Nanobody mutations at the interface with universal stress protein UspA

A phenylalanine on a target helix stood out at this site because it lay against the nanobody's framework as well as CDR2. The target was the universal stress protein UspA from Hyphomicrobiales, possibly a single domain of it. All structures and binding outcomes described here were computed, not measured.

Target sequence: MFRKILVPVDPGETDFAVHAIETAVGLARQSGGEVRLLAVTPVVGGYVTEFLPPDFEDQLESQTRDKLGALIQASGQPASHASVTTRIGSVYHEVVDEAAEWKADLIVVSSHRPSMATYLIGSNAAKIVRHAPCSVMVVRD

Starting nanobody: DVQLVESGGGLVQPGGSLRLSCAASESISSIFLIAWYRQGPGEQRELVAVIFIPGLAFYADSVKGRFTISRDNAKNMVYLLMSNLRPEDTAVYYCNRGPNAPWGQGTQVTVSS

Modelled complex:
């Protein structure tokens, strides 16, 4: 029975996240558990940062958080058992770290679009499966 | 690597408008930021506009209020809508995901007075 379910979400492909979120919410309903959505944004390179206003990271975090908030709200998960968060870094590394720090007992990942040349699991999902501190479920569409 | 191909440039009078297009060879939905650059005659390439995945955009001071960057992940397209064009906007325009990524040939915008 899973009680703390982490769902990594790509804010650029939220349609693919819906099935993973619904799966996590369904599992959490059985346990009375919590669902947390996580978006990971990469470090913005130095060539761009001097172009950007000093608060650009706060603005980016806020818009990303709003997108995640809308997704979890649409899922029907009770607000008392739902949370959203953002991290900056490499996707799989930050997902694994968030799972460890939050003490997730399940990570639900989408089998987000294979590469154009293959039908393999995306590279981040594969790395999450390999390195996760807990169970991982890969949801296929 | 994703290849980005610029189009939509042309000759326009001052005050005119153009929409530049940046077509991607693969999905742009996983590309965190995409930017438009320009290089005028005898000048270094400079950033013009940046757009991030959530849709957040930023602009060079010289184009604020006149240019609008947008992305359509479903069509694998990034656009630069340029309005109220001035002779100093004359340049080759490029879209790119970062300075270490391959540059396309660009699209020429010429604003003649």

That phenylalanine was target F51, with residues numbered sequentially along each chain rather than by an antibody scheme. The binder's CDR2 also covered target L52 and the helical face bearing F56, Q59, L60 and Q63, while CDR1 reached the target loops around E13 and P42. Each mutant was made from and compared with the baseline, the best design up to that point.

The first mutant, F32→A with G98→A, ranked far lower than the starting design. In CDR1, F32 had rested against target T41, P42, V44 and L60, whereas alanine reached only P42. Binder S29 also lost its hydrogen bond to target E13. In CDR3, A98 gained a firmer contact with target Y47, apparently too little to offset the missing ring.

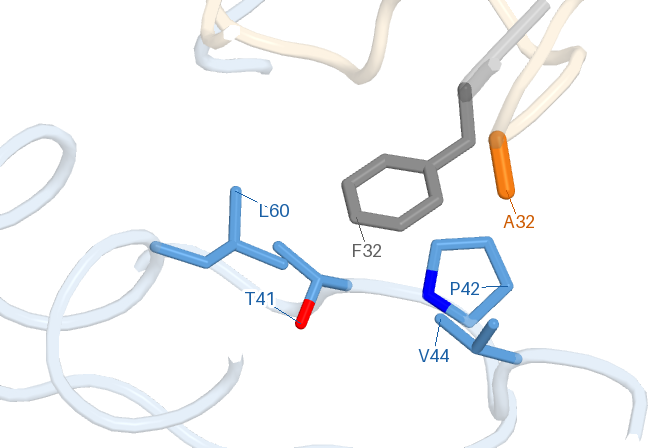
F32→A beside target T41, P42, V44 and L60, with the old side chain gray, the new one orange and target residues blue. These views use one predicted model apiece and draw its polar contacts as dashes; the text counts only contacts that most of the models share.

Pairing I53→M with P99→F was computed to be unfavorable. Binder position 53 in CDR2 still met target P11 and G12, and position 99 in CDR3 still met target Y47. The new side chains found no new partners, and the contacts did not explain the decline.

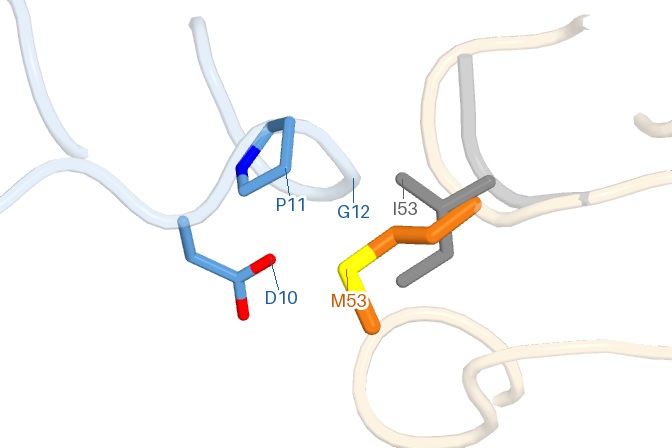
I53→M near target D10, P11 and G12.

S29→N with Y59→M left the ranking about the same, and the starting design remained the baseline. Asparagine stayed against target E13 without serine's hydrogen bond, suggesting that this bond was dispensable. Binder position 59 only grazed target F51 with either side chain.

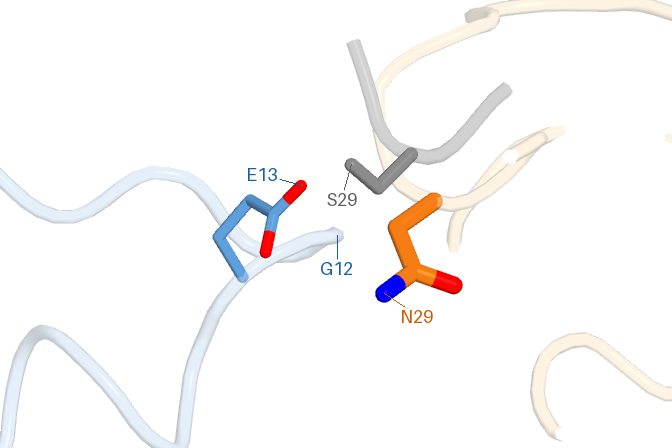
S29→N beside target G12 and E13.

L33→Q with G55→D was computed to be roughly neutral and was not kept. Like leucine, binder Q33 merely skimmed the target around V44 and Y47. The backbone of binder D55 gained a hydrogen bond to target Q63, but neighboring F52 and P54 lost contact with target L60 while picking up others, so gains and losses may have canceled.

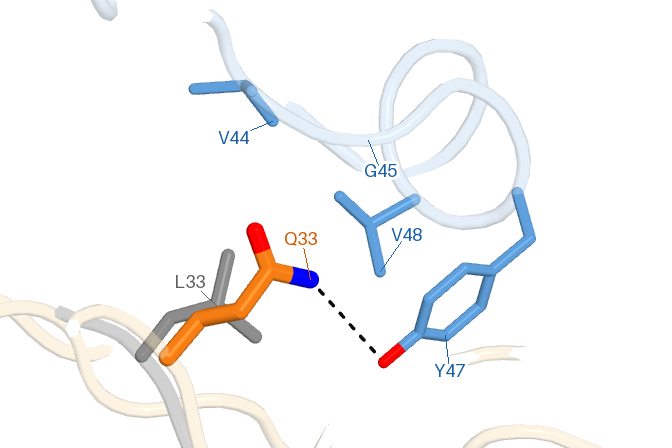
L33→Q near target V44, G45, Y47 and V48.

The mutant carrying F32→W and G98→I ranked higher and became the baseline. Tryptophan held on to target T41, P42 and L60 and exchanged V44 for P11. Isoleucine settled against target V48, where glycine had only brushed Y47. Binder L33 also gained contact with target V48, and binder F52 with target F56. Both larger side chains plausibly buried more nonpolar surface, although their contributions could not be separated.

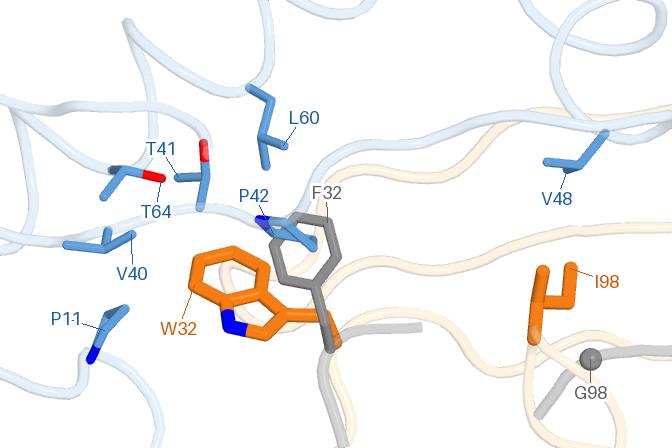
F32→W and G98→I among target P11, T41, P42, V48 and L60.

Combining E26→P, F52→N and L56→F was computed to be strongly unfavorable, and no reliable binding pose emerged. Binder E26 had lacked a steady contact, but F52 had covered target L52, F56 and L60, and binder L56 had lain along target Q59, L60 and Q63. A polar amide in that hydrophobic patch, a bulky ring beside the helix or a proline constraining CDR1 could each have contributed.

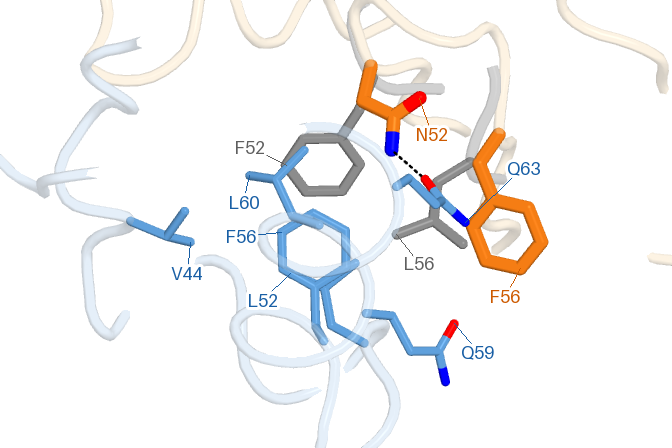
L56→F and F52→N with target V44, L52, F56, Q59, L60 and Q63.

E26→Y with W32→L ranked far lower. Binder position 26 had no steady partner before or after. Leucine at 32 kept target P42 but gave up P11, T41 and L60, much as alanine had retreated to P42. This suggested that a broad aromatic ring was needed to span the target's loops and helix.

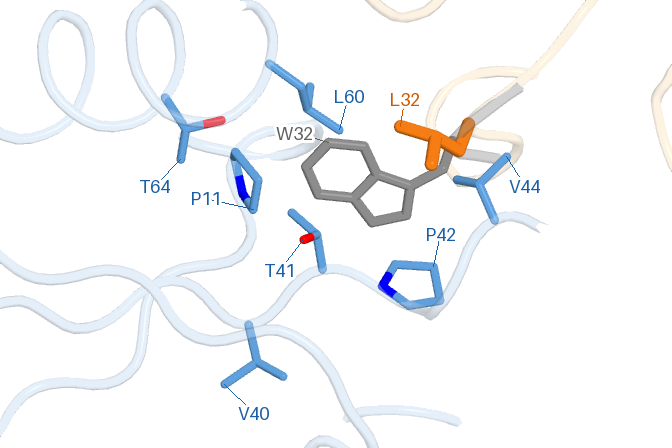
W32→L among target P11, T41, P42 and L60.

Together, S29→R, F52→L and I98→V ranked about level with the baseline and were not adopted. Arginine formed a salt bridge with target E13 and touched F16, while valine preserved the contact with target V48. Binder L52 only grazed target F56 and L60. Either a smaller hydrophobic residue was tolerable there, or gains elsewhere masked its cost.

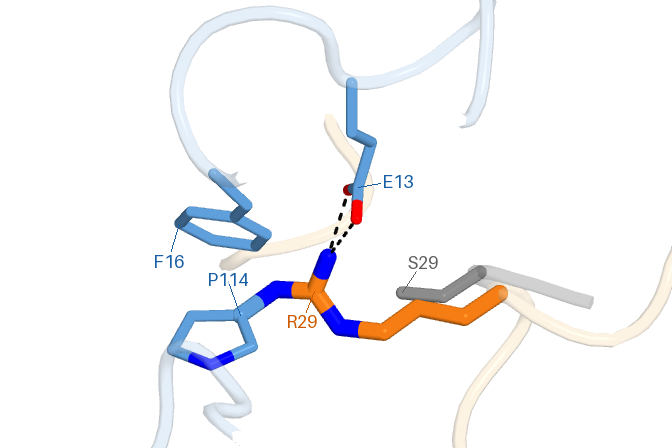
S29→R near target E13, F16 and P114, with the old binder superimposed on the new pose.

S30→R, P54→I and Y59→D were computed to be favorable as a set, and all entered the baseline. In CDR1, S30 had hardly reached target D10, whereas arginine formed a salt bridge with target E13. In CDR2, isoleucine retained proline's contacts with target L60 and Q63 and added P11 and T64. Binder D59 remained at the fringe of target F51. Charge pairing and fuller packing were the likeliest reasons for the gain, though neither was isolated.

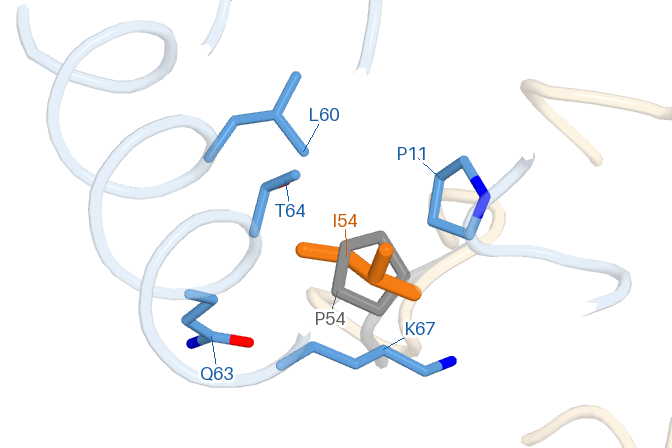
P54→I beside target P11, L60, Q63, T64 and K67.

The mutant with R30→T, I53→L and L56→T ranked lower. Threonine at 30 lost the salt bridge to target E13, while leucine at 53 met target G12 as before. Binder T56 gained a hydrogen bond to target Q63 but let go of Q59. The new bond apparently did not repay the lost charge pair and packing.

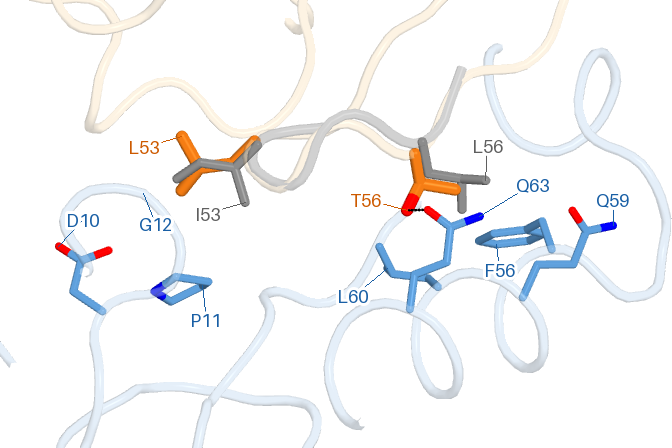
L56→T and I53→L with target P11, G12, Q59, L60 and Q63.

S29→F, L56→G and D59→G together ranked far lower. Binder F29 lay against target E13 and F16 without serine's hydrogen bond, and binder R30 lost its salt bridge, perhaps crowded out by the ring. Glycine at 56 left no side chain to cover target Q59, L60 and Q63. Binder position 59 stayed peripheral, so the damage probably arose at the acidic loop, the helix or both.

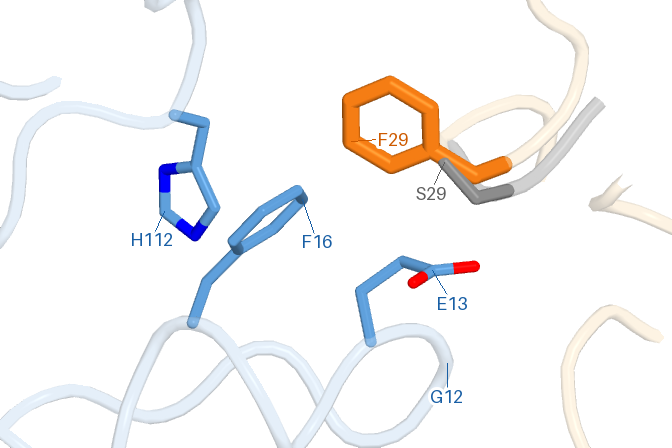
S29→F near target G12, E13, F16 and H112.

R30→G with F52→Y and F58→I was computed to be highly unfavorable, and the nanobody could not be placed with confidence. In the baseline, binder F58 had covered target L52, P53, F56 and Q59, sharing a hydrophobic patch with binder F52. The mutations altered both rings and removed the arginine paired with target E13, leaving no single identifiable cause.

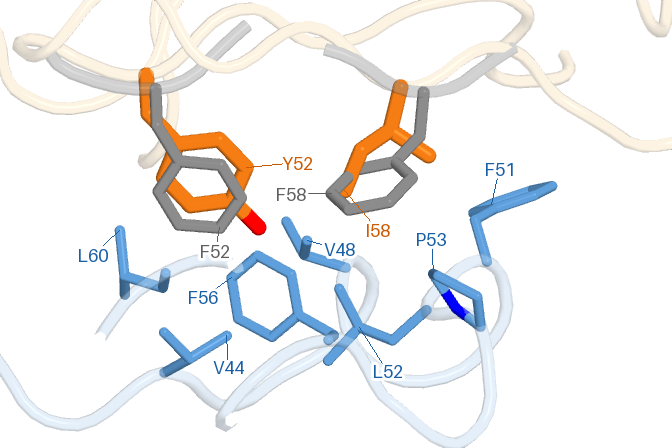
F58→I and F52→Y with target V44, L52, P53, F56 and L60.

With F52→Y, F58→L and I98→L, the design ranked far lower and again lacked a dependable pose. Keeping binder R30 was therefore not enough. Tyrosine may have pushed a hydroxyl into the nonpolar patch, or leucine may have been a poor substitute for the ring at 58. A changed fit of binder position 98 against target V48 also remained possible.

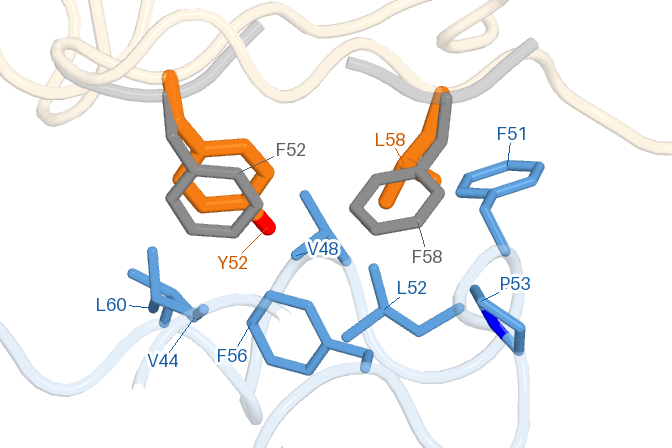
F52→Y and F58→L with target V48, F51, L52, P53, F56 and L60.

R30→S, W32→F and I54→P, each a return to the starting residue, ranked lower in combination. Serine scarcely reached target E13, phenylalanine traded target P11 for V44, and proline gave up target P11 and T64 while meeting K67. This supported the value of the baseline residues as a group, without apportioning it.

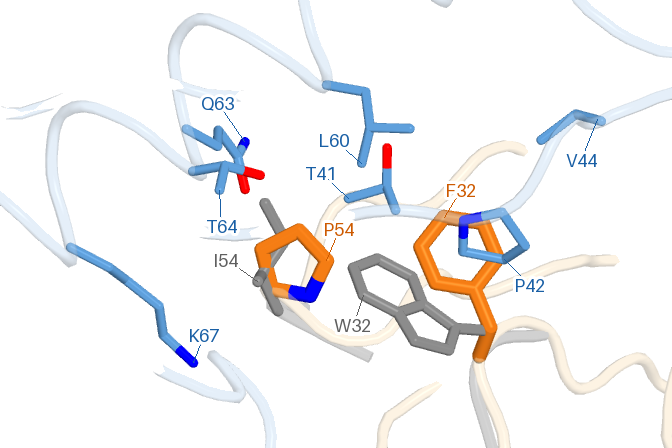
W32→F and I54→P among target T41, P42, V44, L60, Q63, T64 and K67.

S29→A with I54→F was computed to be unfavorable. Alanine lost both the hydrogen bond and the packing with target E13. Phenylalanine reached target K67 but left L60, and binder L56 lost contact with target Q63. The ring may have fitted this helical face less well than isoleucine, though the alanine could have shared the blame.

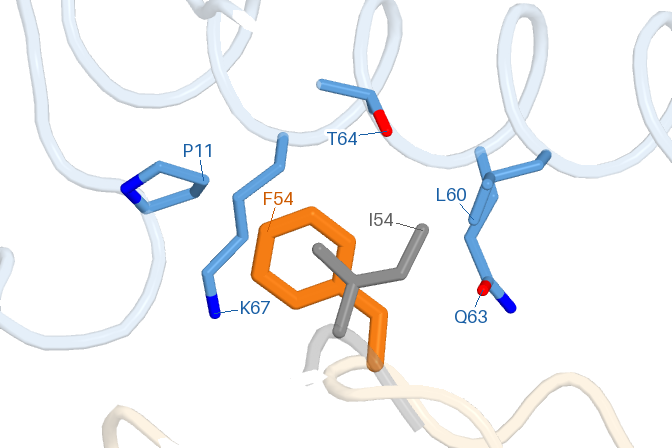
I54→F beside target P11, L60, Q63, T64 and K67.

The best design overall carried S30→R, F32→W, P54→I, Y59→D and G98→I. It ranked higher than the start, and its interface was predicted with confidence.

Final nanobody: DVQLVESGGGLVQPGGSLRLSCAASESISRIWLIAWYRQGPGEQRELVAVIFIIGLAFDADSVKGRFTISRDNAKNMVYLLMSNLRPEDTAVYYCNRIPNAPWGQGTQVTVSS

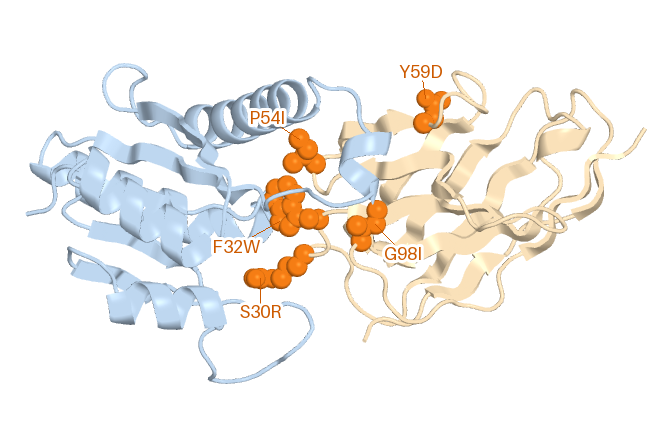
The final complex, with the target pale blue, the binder pale orange and side chains that differ from the start as orange spheres.

The predictions favored a largely hydrophobic binder face with a charge pair at its edge. In CDR1, that meant a large aromatic residue at 32, with tryptophan spanning target P11, T41, P42 and L60, and arginine at 30 facing target E13. In CDR2, it meant branched aliphatic residues, I54 and L56, against the target helix around L60 and Q63, with binder F52 and F58 over target L52 and F56. Binder I98 supplied a nonpolar partner for target V48, while binder L47, V50 and A60, never varied, met target F51.

The predictions disfavored designs with nonaromatic residues at binder position 32, polar groups at 52, small residues at 56, a ring at 54, no ring at 58 or a broken salt bridge to target E13. Because every mutant combined mutations, these preferences remained inferences, with the clearest support for an aromatic ring at 32.